# Designing a nanobody against a helicase loader/inhibitor

The target is a replicative helicase loader/inhibitor from Bacillaceae, possibly just one domain of it.

Target sequence: MNKKQTIEVFKTIRDVFPSFEVTQRKIDLWTSLLKNDNPALVMRNTENHLKNEKFPPAIAHISAPKSYEMEKKAYQLKVKKWEEEARGESSSRKISTIESSKER

The site is mostly helical and lies within two stretches of the target, E8 to P18 and E47 to K51. The binder is a 117-residue nanobody with binding loops CDR1, CDR2 and CDR3, numbered sequentially rather than by an antibody scheme.

Starting binder, and first lead: DVQLVESGGGVVQPGGSLRLSCVASGYTFRLSSYGWYRQAPGKEREKVAHILRSGVTIYADSAKGRFTISRDESKNTVYLQMNSLRPEDTAAYYCRATDFETGAAYWGQGTLVTVSS

The predicted pose of the binder on its target:
């Protein structure tokens, strides 16, 4: 996630929880910690937290680092299986799903 | 310099329905999300429903399945459709709007809802 995307998340939280601070220091910290997280998944986790909880989220409630690494590994294993089959044919739909959710 | 005006309150029987309206005027272009709150006599003001800038809706447990928040951006108006009303829904209902950039909150004057048999 970049700083702009982090700010969007913070403003969304503040709309529901007015006491949630949107400071430059907090923006910089959370951007650094979410650097490798998928911004669409982080926003989805944020909105889910806001729908289901009565307190503002901490970073752990909205982070998405595990799905990024898991999707990357799954794609790499899929590429290996294609190469082992030695046919070069079209792959299953699972490859496109992994690519669409990956952030760089 | 934003004004919010609620309307649509009244007296209804249990099981009845009401539709509240909140009309925003003034510098409304920065308003991005709206909420409905209520306060019964002797109780703290509580959130009932909220509609985010994205259009995602959030409901208190007491409102889920019975109340629907919606907005009509062309009229700068937010609605609360209240179905299956109960005596415990009796309260003053307030509209809240936020300036997305600053976090400033604006409140209406409230509209009274009374649910009595």

Every structure and binding verdict here comes from computation rather than experiment. Each design makes replacements in the current lead and is compared with it.

## 1. F100W/E101D

Does F100W/E101D improve binding, or is it a liability? It improves predicted binding and becomes the current lead.

In CDR3, W100 keeps phenylalanine's packing against target E8, K11 and D15, and its larger ring also reaches target T12. D101 preserves the salt bridge to target K11, and both positions keep their backbone hydrogen bonds to target R14. The wider packing may explain the gain, but this pair cannot assign credit.

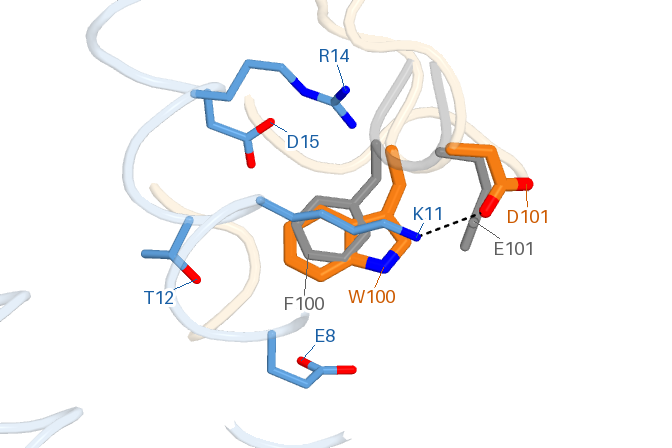
F100W/E101D, with old side chains gray, new ones orange, and target E8, K11, T12, R14 and D15 blue. Dashes in these pictures mark polar contacts in a single prediction; the discussion ignores those that don't recur across predictions.

## 2. S54N

Can you order S54N without worrying about losing binding? No, binding is predicted to drop.

Serine and asparagine at this CDR2 position both hydrogen-bond to target E47, so the contacts do not explain the loss.

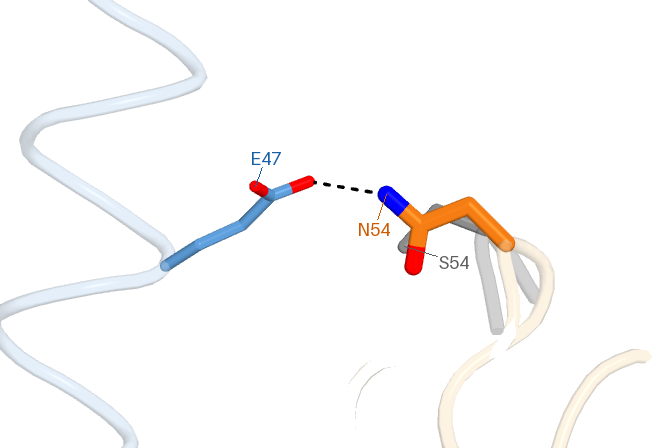
S54N beside target E47.

## 3. S33I

Is S33I bad news for binding? Yes, predicted binding suffers badly.

S33 in CDR1 sits against target D15 and hydrogen-bonds to it. Isoleucine removes the hydroxyl and adds branched, nonpolar bulk beside a carboxylate, which may be why no reliable complex emerges.

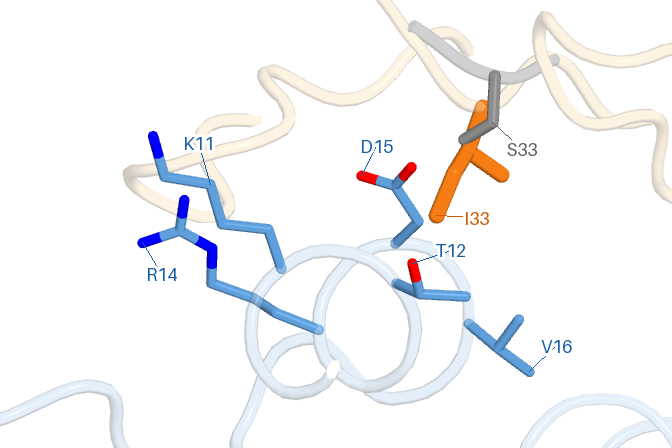
S33I laid onto the earlier pose, with target K11, T12, R14, D15 and V16.

## 4. S54N/D101T

Up, down or flat: where does S54N/D101T send binding? Far down, by prediction.

In the current lead, S54 hydrogen-bonds to target E47, while D101 pairs with target K11 and makes a backbone hydrogen bond to target R14. The variant has no dependable placement. Neutral threonine cannot form the salt bridge, which plausibly compounds the cost of S54N.

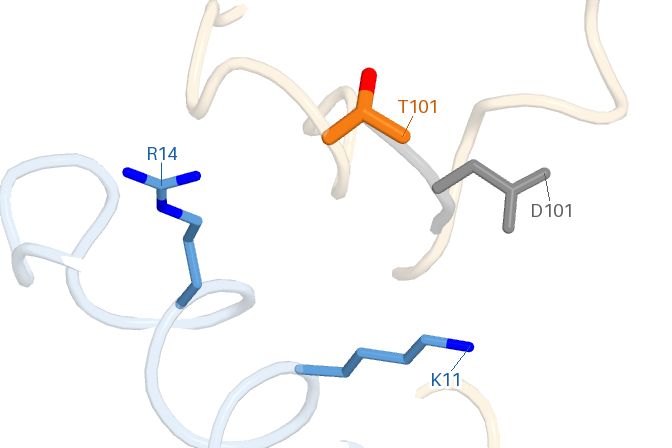
D101T beside target K11 and R14.

## 5. T102R

What would you expect from T102R? Expect weaker binding.

T102 in CDR3 makes a backbone hydrogen bond to target R14, whereas arginine finds no lasting partner. Binder W100 leaves target T12 and switches its backbone bond from target R14 to K11. Binder S32 loses its bond to target D15, although binder R96 gains packing on target P18. A long cation near target R14 may unsettle the loop.

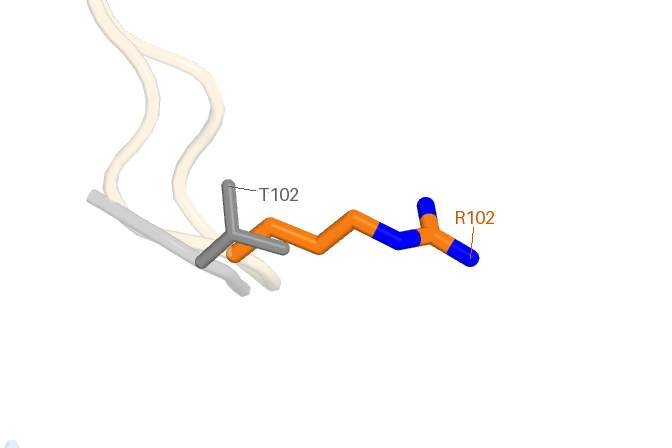
T102R, with the old binder laid onto the new pose and no target residue close enough to draw.

## 6. T98N

Is T98N better, worse or a tie? Better, as modelled, and it joins the current lead.

Threonine at this CDR3 position only packs against target D15. Asparagine keeps that contact and adds a hydrogen bond to the same residue's backbone, probably because its amide reaches farther than threonine's hydroxyl.

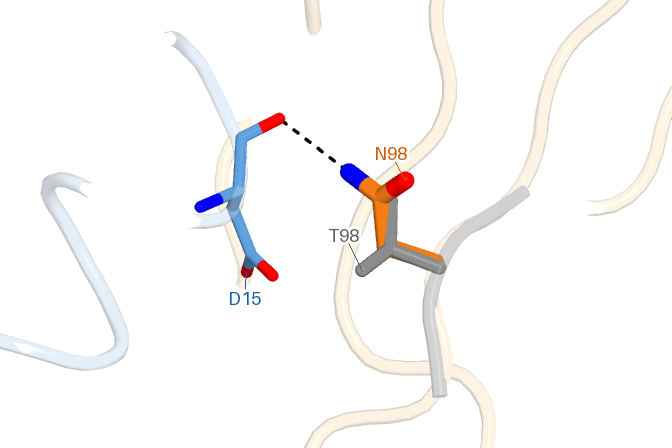
T98N beside target D15.

## 7. S54H/D99Y

Does S54H/D99Y help binding, or is it a liability? It is a large predicted liability.

Before the change, binder S54 hydrogen-bonds to target E47, and D99 in CDR3 only grazes target R14. Afterward, the binder cannot be placed with confidence. Histidine may crowd target E47, or tyrosine may remove a helpful negative charge; their effects cannot be separated.

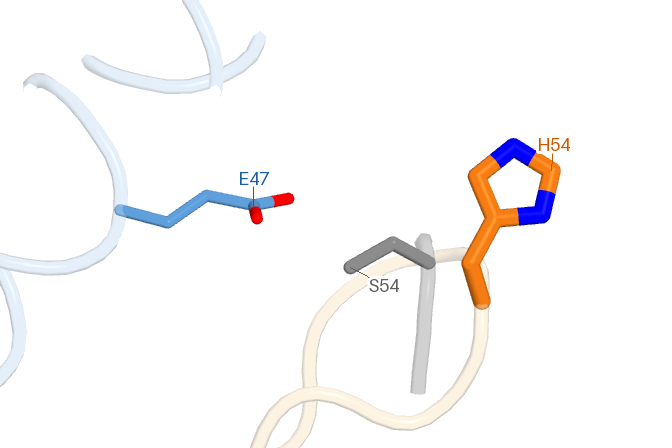
S54H laid onto the earlier pose, beside target E47.

## 8. A105V

Can you make A105V without sacrificing binding? Yes, binding is predicted to improve, and the current lead takes it on.

Alanine at this CDR3 position has no persistent target contact. Valine reaches target P18, and binder R96 now packs there too. Binder K47 loses its hydrogen bond to the backbone of target V16, binder H50 its packing on that valine, and binder T102 its backbone bond to target R14. Covering the nonpolar proline ring appears to outweigh those losses.

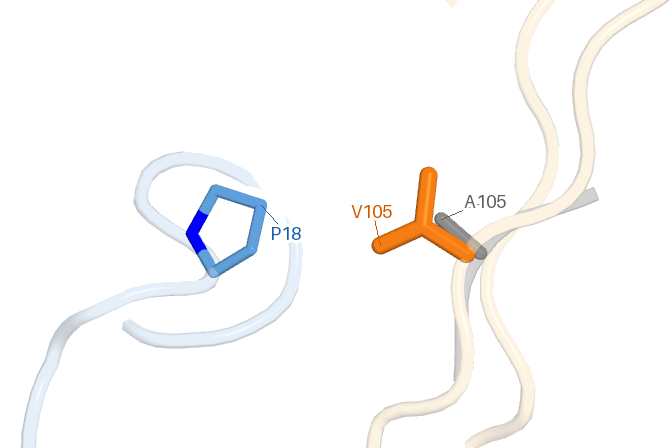
A105V beside target P18.

## 9. W100F

Does W100F spell trouble for binding? Yes, computed binding suffers.

Restoring phenylalanine keeps the packing on target E8, K11 and D15 and the backbone bond to target R14, but gives up target T12. This isolates binder position 100 and suggests that tryptophan's extra reach matters.

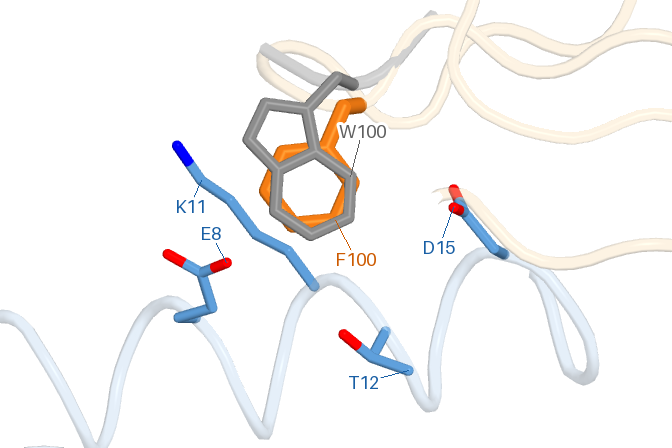
W100F among target E8, K11, T12 and D15.

## 10. S33F

Does S33F move binding up, move it down or leave it flat? Predicted binding goes sharply down.

Phenylalanine cannot replace serine's hydrogen bond to target D15, and no convincing bound arrangement appears. As with isoleucine, the side chain is probably too large and nonpolar for this spot.

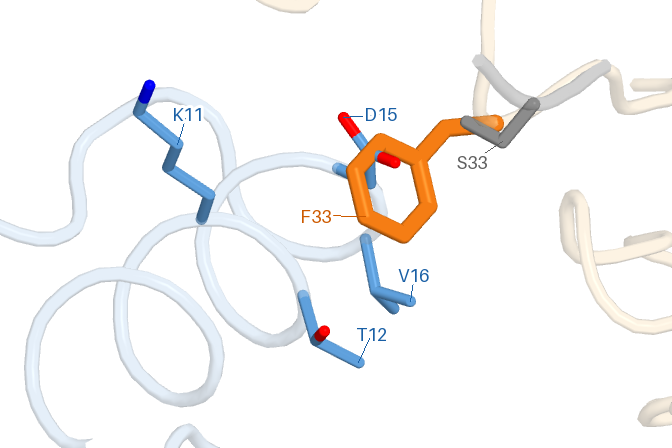
S33F laid onto the earlier pose, with target K11, T12, D15 and V16.

## 11. S32W/T57I

What should happen with S32W/T57I? Expect much weaker binding.

S32 in CDR1 hydrogen-bonds to target D15, while tryptophan there makes no stable contact. Position 57 in CDR2 merely brushes target K51 with either side chain. The lost bond makes S32W the likelier cause, though neither replacement is tried alone.

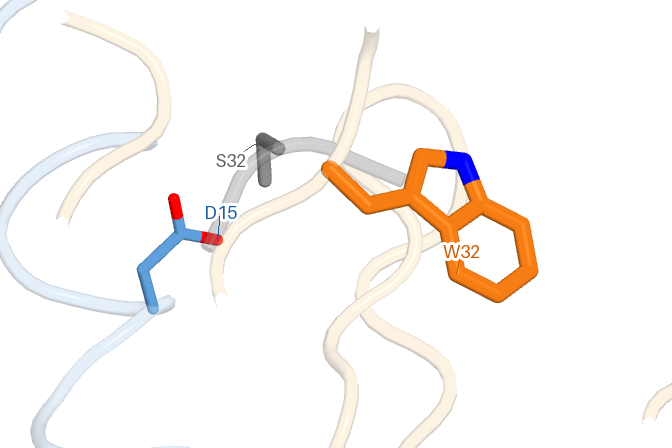
S32W beside target D15.

## 12. S32D/S33N

How would you tag S32D/S33N: better, worse or tie? Far worse, in the prediction.

Both binder serines hydrogen-bond to target D15, and without them no trustworthy pose is found. Aspartate may repel the target's carboxylate, and asparagine may be too bulky. Polarity alone seems insufficient here.

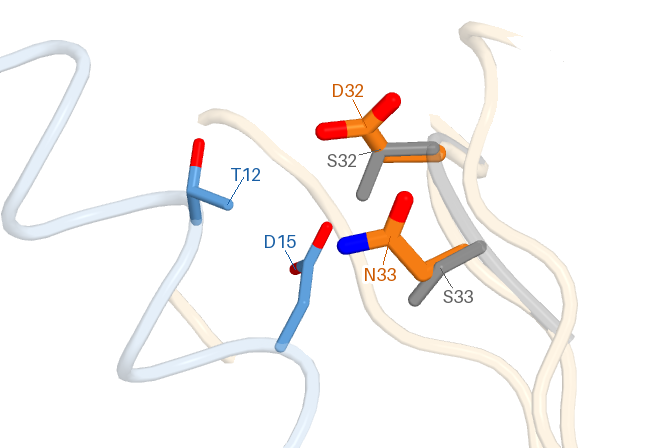
S32D/S33N laid onto the earlier pose, with target T12 and D15.

## 13. T102S

Is T102S an improvement or a liability? Neither; predicted binding is about the same, and the current lead keeps T102.

In this lead, threonine only skims target R14, and serine does likewise. The methyl group apparently contributes little.

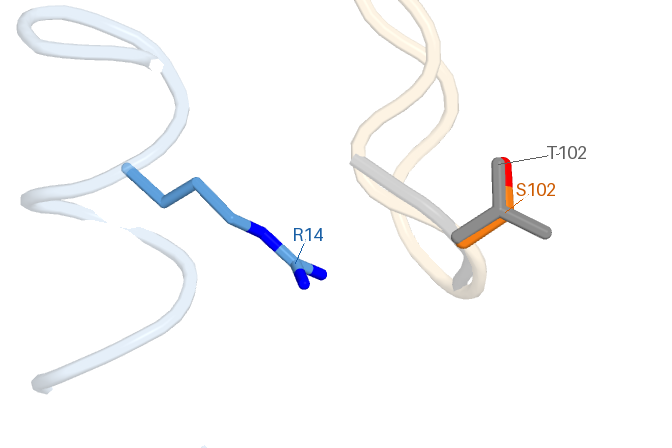
T102S beside target R14.

## 14. L52V

Is L52V safe to order? No, binding is expected to fall steeply.

L52 in CDR2 lightly touches target T12, V16, E47 and L50, and with valine the binder's position becomes uncertain. Such faint contacts hardly explain so large a loss. Leucine may fill space between the two helical stretches that the shorter valine cannot.

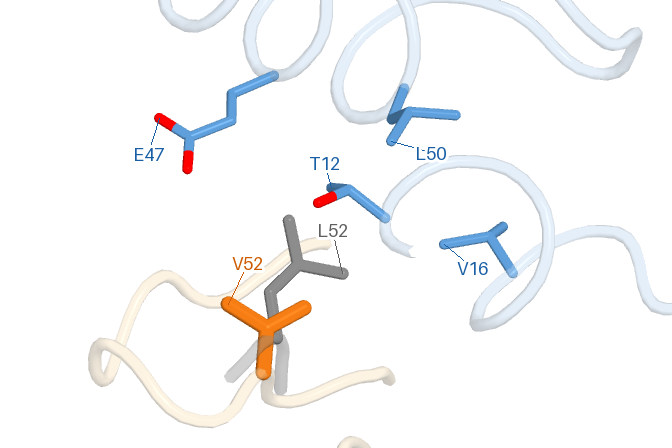
L52V laid onto the earlier pose, with target T12, V16, E47 and L50.

## 15. W100R/G103N

Is W100R/G103N bad news for binding? Yes, modelled binding suffers greatly.

Tryptophan's broad packing and its backbone bond to target R14 give way to a glancing contact between arginine and the like-charged target K11. Binder S32 also loses its bond to target D15. N103 in CDR3 packs against target R14, which glycine only grazes. Losing the ring probably dominates, though N103 may share the blame.

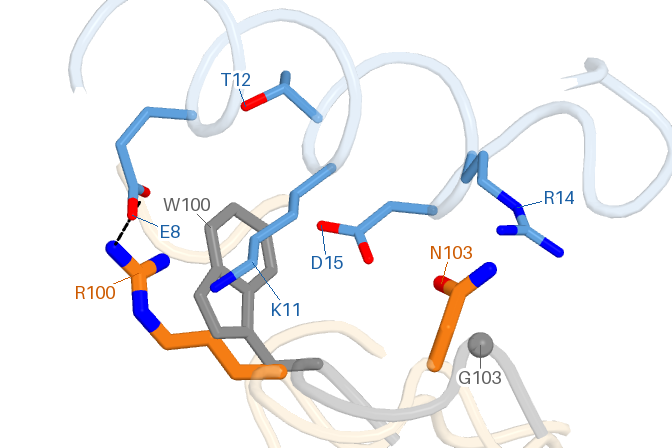
W100R/G103N among target E8, K11, T12, R14 and D15.

## 16. S33Y

Up, down or flat: what does S33Y do to binding? It sends predicted binding far down.

Serine's close, hydrogen-bonded fit against target D15 gives way to a complex that cannot be modelled reliably. Tyrosine has a hydroxyl too, but carries it beyond a large ring, which supports the inference that size matters here.

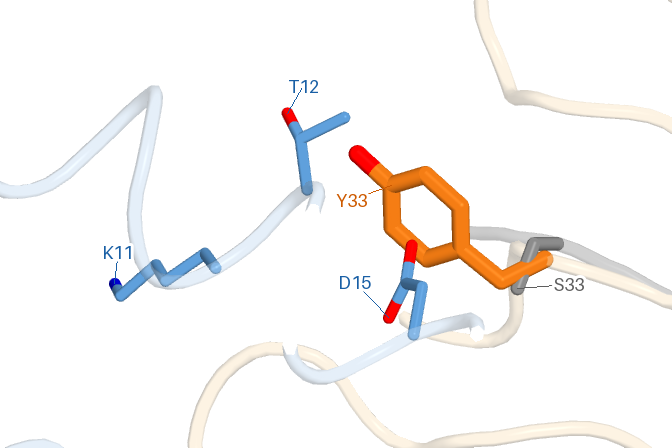
S33Y laid onto the earlier pose, with target K11, T12 and D15.

## What this target wants

The best design carries T98N/F100W/E101D/A105V. Its predicted binding is far better than the starting binder's, with moderate confidence in the modelled interface.

Final binder: DVQLVESGGGVVQPGGSLRLSCVASGYTFRLSSYGWYRQAPGKEREKVAHILRSGVTIYADSAKGRFTISRDESKNTVYLQMNSLRPEDTAAYYCRANDWDTGAVYWGQGTLVTVSS

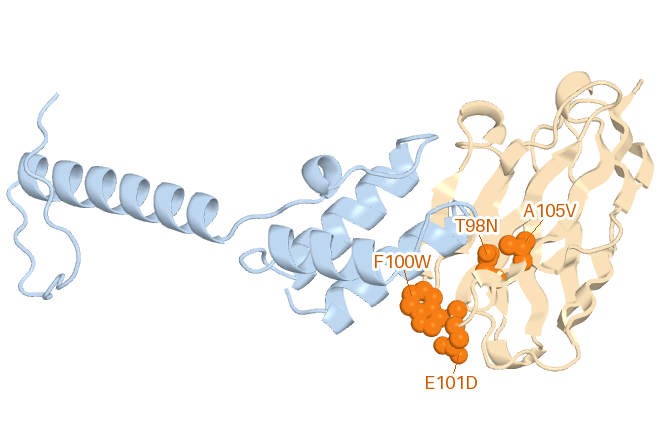
The final complex, with the target pale blue, the binder pale orange and side chains that differ from the start as orange spheres.

The predictions favor a binder that surrounds target D15 with hydrogen bonds. Small serines at binder positions 32 and 33 bond to it, while binder H50, R96 and N98 engage its backbone. In CDR3, they favor tryptophan at 100 to reach target T12, an acid at 101 opposite target K11, and valine at 105 against target P18.

In CDR2, they favor serine at 54 beside target E47, and leucine over valine at 52. Binder R53 pairs with target E8, and binder V56 and I58 together cover target E47, L50 and K51, though these binder positions are never varied.

The predictions argue against bulk at binder positions 33 and 54, shortening L52, and arginine at 102. On the less certain evidence of paired replacements, they also discourage replacing binder S32, putting arginine at 100, or removing the charge at 101.